# Design review: an antibody Fv against Bacteroidota sigma-54

## The starting design and how it sat

The target was RNA polymerase subunit sigma-54 from Bacteroidota, possibly a single domain of it. All structures and binding effects described here were computed, not measured.

Target sequence: MKVRVQSVNFNADVNLIEFVEKKLNSLEKYYDRIVDAEVFLKVQQTSDKKNKLVDIKLGIPGNDLVVKKQSKTFEEGVMLATDSLKRQLTKKKEKVRAK

Starting design: VH: QVQLVQSGAEVKKPGASVKVSCKASGYTFTAFSIHWVRQAPGQGLEWMGYINTEAGWTKYAQNFQDRVTMTRDTSISTAYMELSRLRSDDTAVYYCARVIPNPPPGVFAYWGQGTTVTVSS VL: DIVMSQSPSSLSASVGDRVTITCKSSQSLLGKWNKINYLAWYQQKPGKSPKLLIYWASTRASGVPDRFSGSGSGTDFTLTISSLQPEDFATYYCQQTYNGITFGQGTKLEIK

Predicted starting complex, target first:
């Protein structure tokens, strides 16, 4: 699928960008009609150490899936977000099969 | 039109500090980080670090980590770079720069005019 | 840190010449998934700020003349000026943005 990664107001290293792309592309195993993904990575101004925001919009036929996660690292946030999307995609696939 | 306008030239003695300003216009200041790059006379470009203009946090190059402080004032769309404990080899032109839109970040399409800092006894 | 090495350090050439400048990185700049090379080229004239020429190894920035082209992948990159003009007298820098930001040491181009 086409994955667009935007780092909002910070310089994301390629290792982070590739980690995001890899995790998002792995979702194709669970649903074959994913069109694209738009990923926003942002550092929030908070006193909390969990200041990394991951915002993912996954394009599928019908309504897009949206997930937001806040964590200590972008990598953790991406893992939590893709796990949530995986569950949502699996649930959507099960409904299509249950005629 | 995107513009970055820096403060004027400075002459400092070793051990002092210098604070260079960079006023941005022509875009939403908090949407893009401001990077700082310096160039000693007859030398190449050396990246110093950047500031997230919205949240105010910073990332510094290793060799400046203990001497550089980057700040901003969002009310006047201005970023600042302060270098402390100046040495003669800190004599350089200091530039602020802004990235192109969209990934990959770190590619600089917009540069300030540069600020000459001279450190001499 | 990723070390960027340019060659030659300087060169002289005549108006109309084809000029090549090389840049080598200490590790690959190629993104595995997107196949983008995270390398940029800048031009800097004496007393002026750097000007972006090329990013992603081969994409010309807005307003850059067609005579400037970038090529290469992985660790080896080339900037080519196909027909040198008098205004191309400058120093040229490569830059990696794969991990952190580092510049090559520069290549000074003098026009005979």
């Amino acid at each position: 699928m086409k994955v667009r990664v935007q780092s909002v107001n910070f310089n994301a290293d390629v290792n982070l960008i590739e980690f995001v792309e890899k995790k998002l592309n792995s979702l194709e195993k669970y649903y074959d009609r994913i069109v694209d993904a738009e990923v926003f990575l942002k550092v929030q101004q908070t006193s909390d150490k969990k200041n990394k925001l991951v915002d993912i919009k996954l394009g599928i036929p019908g309504n897009d899936l949206v997930v937001k996660k806040q964590s200590k690292t972008f990598e953790e946030g991406v893992m939590l977000a893709t796990d949530s999307l995986k569950r949502q995609l699996t649930k959507k696939k099960e409904k299509v099969r249950a005629k | 039109q995107v513009q970055l306008v820096q403060s004027g030239a400075e002459v400092k003695k070793p051990g002092a500090s210098v604070k260079v300003s960079c006023k941005a216009s022509g875009y939403t200041f908090t949407a893009f980080s401001i990077h700082w790059v310096r160039q000693a006379p007859g030398q190449g470009l050396e990246w110093m670090g950047y500031i997230n203009t919205e949240a105010g946090w910073t990332k510094y190059a290793q060799n400046f980590q203990d001497r550089v402080t980057m700040t901003r004032d969002t009310s006047i769309s201005t970023a600042y770079m302060e270098l402390s404990r100046l040495r003669s080899d800190d004599t350089a032109v200091y530039y602020c720069a802004r990235v192109i839109p969209n990934p990959p970040p770190g590619v600089f399409a917009y540069w300030g005019q540069g600020t000459t800092v001279t450190v001499s006894s | 840190d990723i070390v960027m090495s340019q060659s030659p350090s300087s060169l002289s050439a005549s108006v109309g010449d084809r000029v090549t400048i090389t840049c080598k990185s200490s590790q690959s700049l190629l993104g595995k998934w997107n196949k983008i090379n995270y390398l940029a080229w800048y031009q800097q004239k004496p007393g002026k700020s750097p000007k972006l020429l090329i990013y992603w190894a081969s994409t010309r920035a807005s307003g850059v003349p067609d005579r400037f082209s970038g090529s290469g992948s992985g660790t080896d990159f080339t900037l080519t000026i196909s027909s040198l003009q008098p205004e191309d007298f400058a120093t040229y820098y490569c830059q990696q943005t794969y991990n952190g930001i580092t510049f090559g040491q520069g290549t000074k181009l003098e026009i005979k």

Numbering runs sequentially along each chain, and binder residues are marked VH or VL.

VH gathered around the target's Asn9–Asn11 loop. VH Ser33 and Asn52 met Asn9, while VH His35, Tyr50 and Gly106 met Asn11. Nearby, VH Trp57 rested on target Val43. VL covered a target helix, with VL Tyr38 and Tyr98 against Val14, and VL Lys32, Trp33 and Asn34 along Glu18, Glu21 and Lys22.

Each round edited the incumbent, the best design so far, and was judged against it.

## CDR-H2 and the VL loops

Round 1 made VH Y50N + VL K32T, which was predicted to destabilize the complex severely. VH Tyr50 had lain against target Phe10 and Asn11 and hydrogen-bonded to the Asn11 backbone, while the VL Lys32 backbone had bonded to target Glu18. The variant could not be placed reliably, so neither edit could be singled out. Both were dropped.

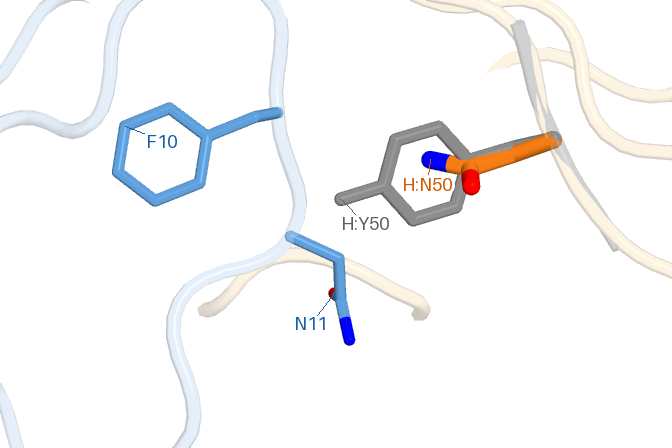
VH Y50N, overlaid on the earlier pose near target Phe10 and Asn11, with the old side chain gray, the new one orange and target residues blue. Here and below, any dashes link polar atoms that lie close in one sampled model; the text follows the consensus of the predictions, so the two can differ.

Round 2 examined VH E54T + VL I101V. Modelled binding was greatly diminished, and the incumbent stayed. VH Glu54 had only grazed target Asn9 and Gln45, as VL Ile101 had target Asn11. Such faint contacts did not explain why the variant lacked a dependable pose.

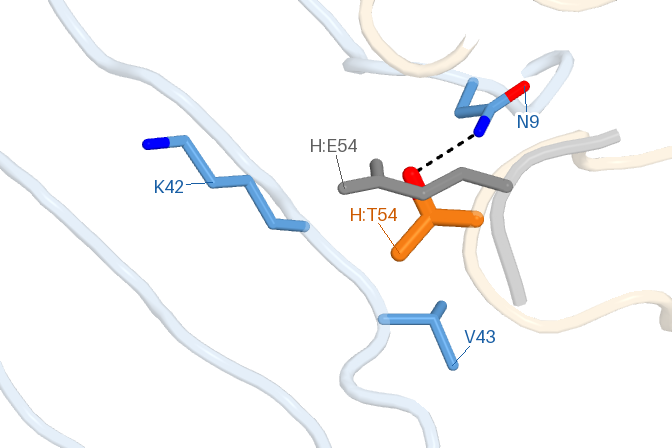
VH E54T beside target Asn9, Lys42 and Val43.

In round 3, the VH W57E + VL W33Y variant's affinity was estimated to be higher than the incumbent's, and both edits were carried forward. VH Glu57 traded tryptophan's packing on target Val43 for a hydrogen bond to Asn51. VL Tyr33 kept contact with target Glu18 and Lys22 and added Glu21. Elsewhere, VH Ala55 left target Gln45, and VH Asn102 lost its bond to target Arg4. More polar side chains may have suited these largely polar surfaces, though the edits' shares were not separable.

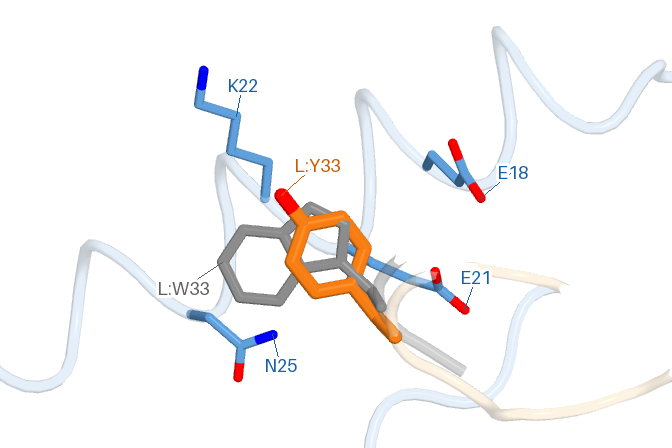
VL W33Y beside target Glu18, Glu21, Lys22 and Asn25.

Round 4 made VL G31H, which was computed to destabilize the complex sharply and was dropped. VL Gly31 had just brushed target Glu18, and with histidine no credible pose emerged. A bulky ring probably did not fit so near the helix.

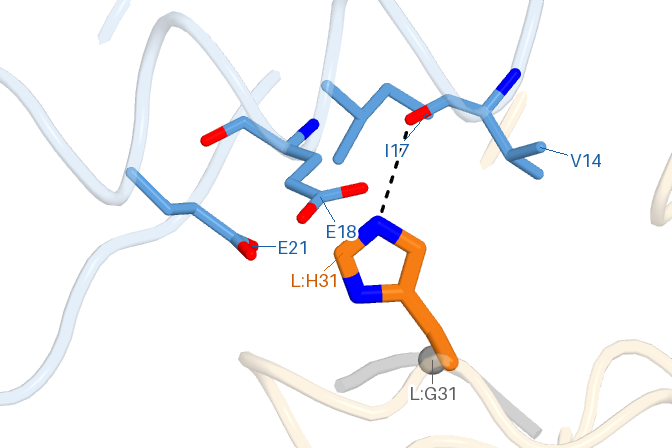
VL G31H near target Val14, Ile17, Glu18 and Glu21.

## Around the target's Asn9–Asn11 loop

Round 5 tested VH S33Y + E57Q. Predicted binding fell steeply, and neither edit was kept. VH Ser33 had touched target Asn9 and formed a backbone-to-backbone hydrogen bond with Val8, while VH Glu57 had bonded to target Asn51. The variant's placement was uncertain. Tyrosine may have crowded the loop, but the lost charge could also have mattered.

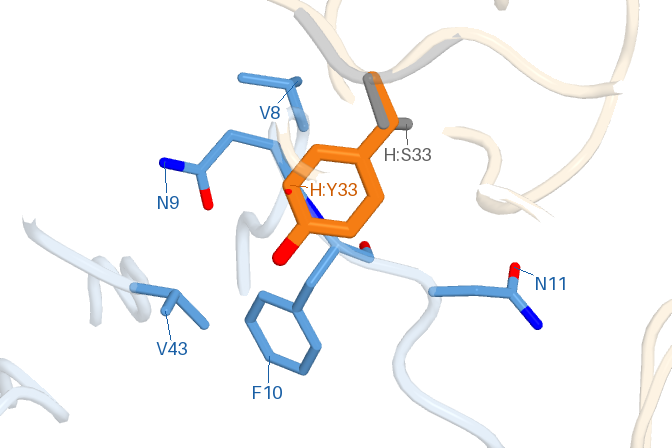
VH S33Y, overlaid on the earlier pose near target Val8 through Asn11 and Val43.

In round 6, the VH P105S variant's estimated affinity was close to that of the incumbent, which stayed. Proline had rested against target Asn11 and Ala12. Serine instead hydrogen-bonded to Asn11 and to the backbones of Phe10 and Ala12. These bonds perhaps only repaid the cost of shedding water and losing proline's rigidity.

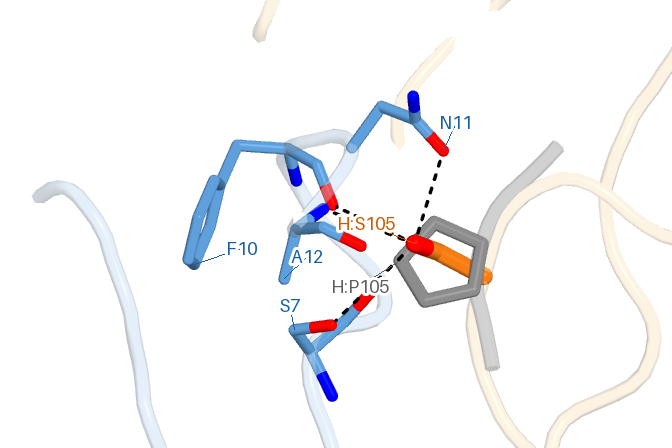
VH P105S beside target Ser7, Phe10, Asn11 and Ala12.

Round 7 combined VH N52L + VL Y33W, a pair predicted to destabilize the complex heavily. It gave no trustworthy pose and was discarded. VH Asn52 had hydrogen-bonded to target Asn9 and to the Asn9 and Val43 backbones, which leucine's side chain cannot do. VL Tyr33 had covered target Glu18, Glu21 and Lys22. Since the starting design had accommodated VL Trp33, leucine seemed the likelier cause, though it was not tested alone.

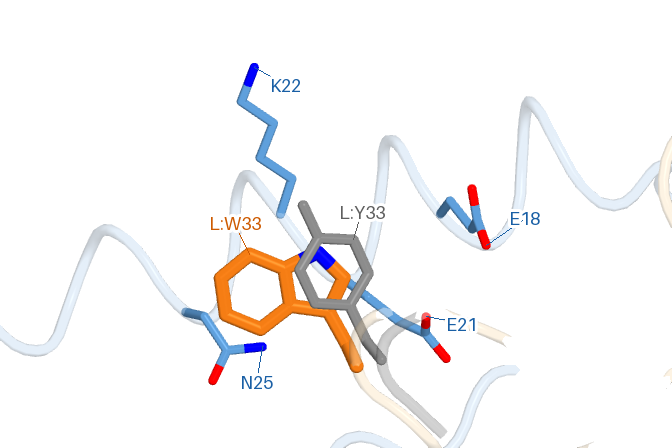
VL Y33W beside target Glu18, Glu21, Lys22 and Asn25.

Round 8 examined VH Y50T. Modelled binding was essentially unaffected, and tyrosine stayed. Threonine scarcely reached target Asn11, giving up the ring's packing on Phe10 and Asn11 and the bond to the Asn11 backbone. VH Asn52 also lost its packing on target Asn9, and VH Glu54 its salt bridge to target Lys42. The contacts did not explain this tolerance, which suggested that losing the ring was not enough to account for round 1.

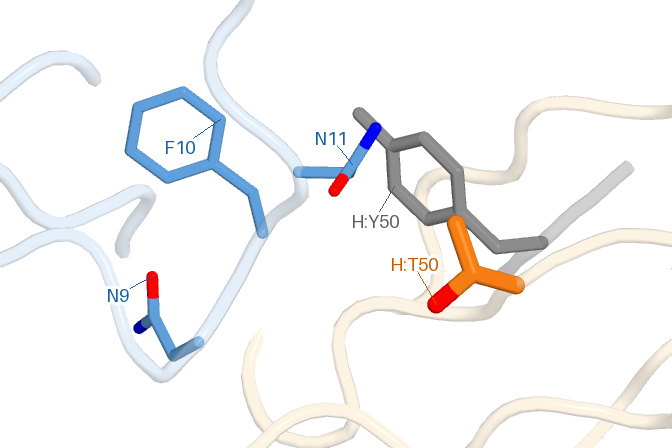
VH Y50T beside target Asn9, Phe10 and Asn11.

## CDR-L1 at the helix and VH at Asn9

In round 9, the VH N52H + VL G31R variant's affinity was estimated to be far below the incumbent's, and it was set aside. Larger residues replaced VH Asn52, with its bonds to target Asn9 and Val43, and VL Gly31, at the edge of target Glu18. No reliable pose resulted, and crowding at either site was plausible.

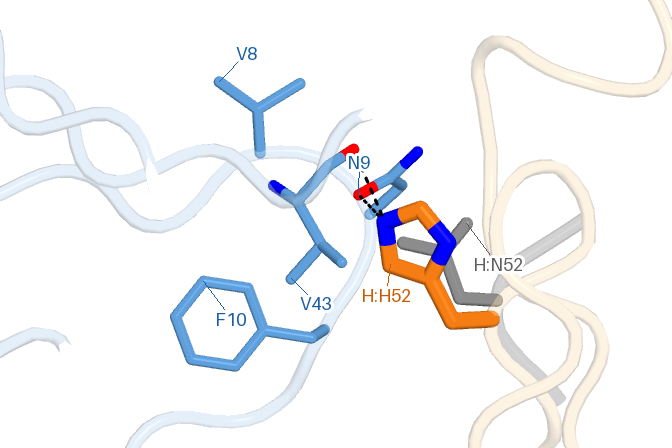
VH N52H near target Val8, Asn9, Phe10 and Val43.

Round 10 made VL G31S, which was predicted to stabilize the complex and joined the incumbent. Where glycine had hardly reached target Glu18, serine packed against it and hydrogen-bonded to it, while the VL Lys32 backbone bond to Glu18 disappeared. VL Tyr33 gained a bond to target Asn25, and VH Ala55 regained target Gln45. A small hydroxyl side chain apparently could engage the carboxylate where histidine, and possibly arginine, had been too large.

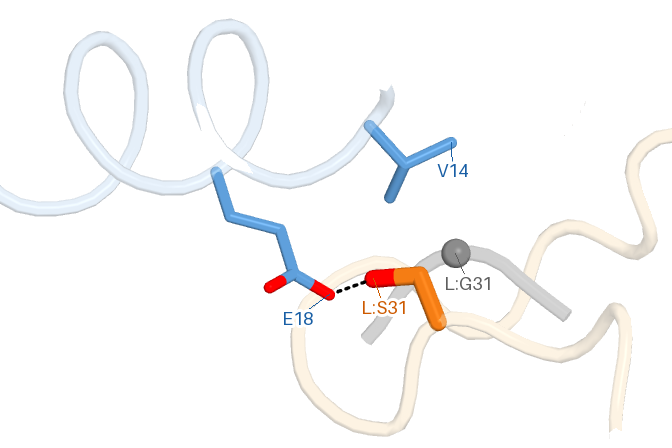
VL G31S beside target Val14 and Glu18.

Round 11 examined VH F32Y + S33E. Computed binding was enhanced, and both edits were kept. VH Phe32 had packed against target Val8, whereas tyrosine only skimmed Asn9. VH Glu33 gave up serine's bonds to target Val8, bonded to Asn9 through its own backbone, bonded to the Phe10 backbone and packed against both residues. VH Thr30 and Thr53 also gained bonds to target Asn9. Lost were the links from VH Asn52 to target Val43, VH Val99 to target Val8 and VL Tyr33 to target Asn25. The pair seemed to work by shifting the grip toward Asn9 and Phe10.

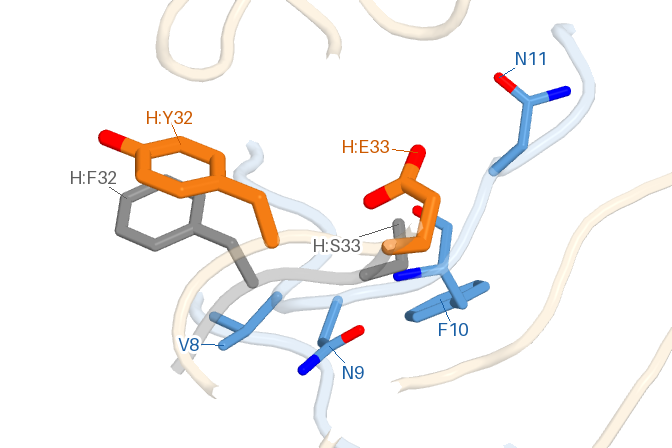
VH F32Y + S33E beside target Val8, Asn9, Phe10 and Asn11.

## CDR-H2 between Val43 and Asn9

In round 12, the VH E54Q + A55I variant's expected affinity was about level with that of the incumbent, which remained. VH Ile55 extended alanine's contact with target Val43 to Gln44 and Gln45, but neutral VH Gln54 lost the salt bridge to target Lys42. VH Glu57 also let go of target Val43 and Asn51, and VH Lys59 lost its salt bridge to target Asp13. Added packing may have offset these losses.

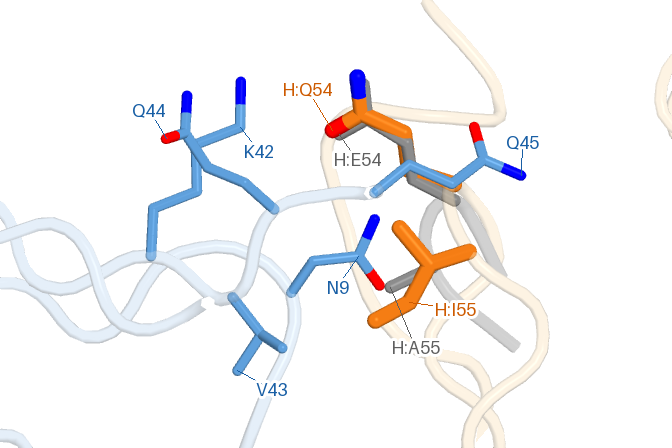
VH E54Q + A55I near target Asn9 and Lys42 through Gln45.

Round 13 made VH Y32N + N52D, which was predicted to destabilize the complex greatly and was dropped. VH Tyr32 had made only glancing contact with target Asn9, while VH Asn52 had packed against it and bonded to its backbone. Aspartate lacks asparagine's hydrogen-bond donor and adds a charge, a possible cause that paired edits and an uncertain pose left unconfirmed.

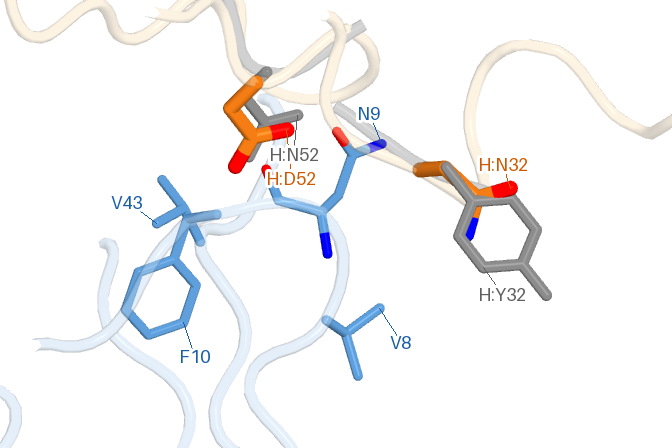
VH Y32N + N52D, overlaid on the earlier pose near target Val8, Asn9, Phe10 and Val43.

## CDR-L3 at Val14 and CDR-H1 at Phe10

Round 14 tested VL Y98S. Predicted binding was diminished, so tyrosine stayed. The backbone-to-backbone hydrogen bond with target Val14 survived, but the packing on Val14 did not. The ring probably contributed by covering this hydrophobic side chain.

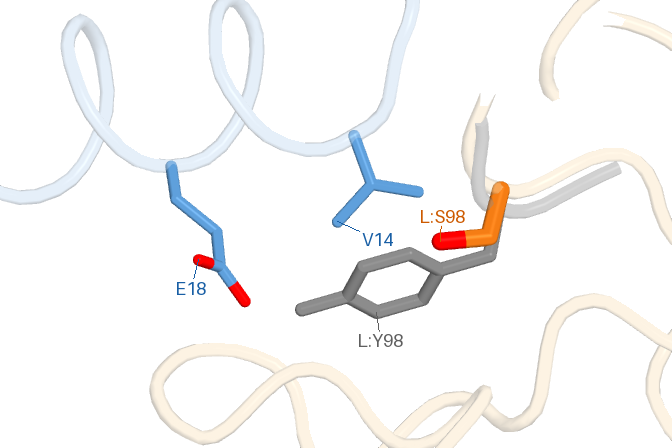
VL Y98S beside target Val14 and Glu18.

In round 15, the VH E33I variant's affinity was estimated to be far lower than the incumbent's, and glutamate stayed. Isoleucine packed against target Asn9, Phe10 and Asn11 but made none of glutamate's hydrogen bonds. Backbone bonds from VH Thr30 and Thr53 to target Asn9 also vanished, as did VH Tyr50's bond to target Asn11. A branched, nonpolar side chain seemingly disrupted the surrounding polar network.

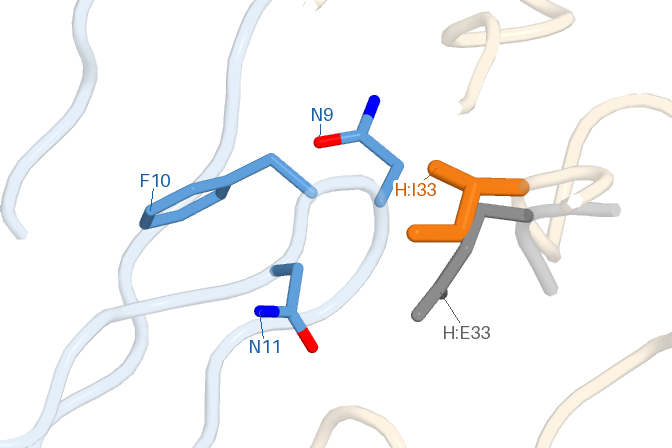
VH E33I beside target Asn9, Phe10 and Asn11.

## The whole interface

The best design came from round 11 and carried VH F32Y + S33E + W57E and VL G31S + W33Y. Its predicted binding was far better than the starting design's, with moderate confidence in the modelled interface.

Final design: VH: QVQLVQSGAEVKKPGASVKVSCKASGYTFTAYEIHWVRQAPGQGLEWMGYINTEAGETKYAQNFQDRVTMTRDTSISTAYMELSRLRSDDTAVYYCARVIPNPPPGVFAYWGQGTTVTVSS VL: DIVMSQSPSSLSASVGDRVTITCKSSQSLLSKYNKINYLAWYQQKPGKSPKLLIYWASTRASGVPDRFSGSGSGTDFTLTISSLQPEDFATYYCQQTYNGITFGQGTKLEIK

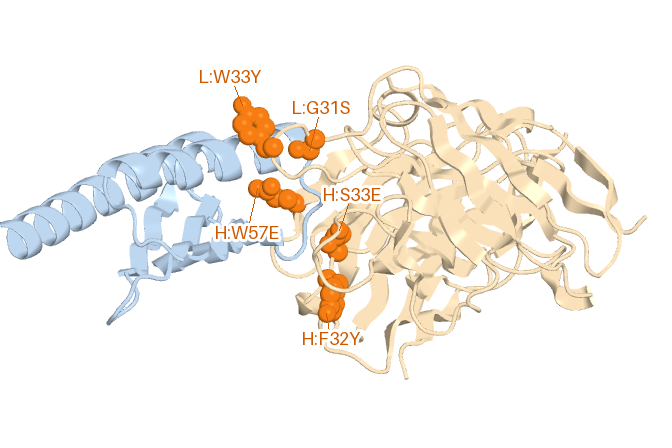
The final complex, with the target pale blue, the binder pale orange and side chains that differ from the start as orange spheres.

At the target's Asn9–Asn11 loop, the predictions favored hydrogen-bonding partners, notably VH Glu33 over isoleucine. They also supported keeping VH Asn52: every variant replacing it fared far worse, although each carried a second edit. VH Tyr50 tolerated threonine and VH Pro105 tolerated serine, without gain.

At the helix, they favored small, polar VL Ser31 against target Glu18 and aromatic VL Tyr98 over target Val14. VL Tyr33 along target Glu18 and Lys22 was favored jointly with VH Glu57 near target Asn51.

They argued against bulk at VL position 31, against removing the ring at VL position 98 and, less certainly, against tyrosine at VH position 33. Trading polar bonds for extra hydrophobic contact at VH positions 33, 54 and 55 brought no predicted benefit.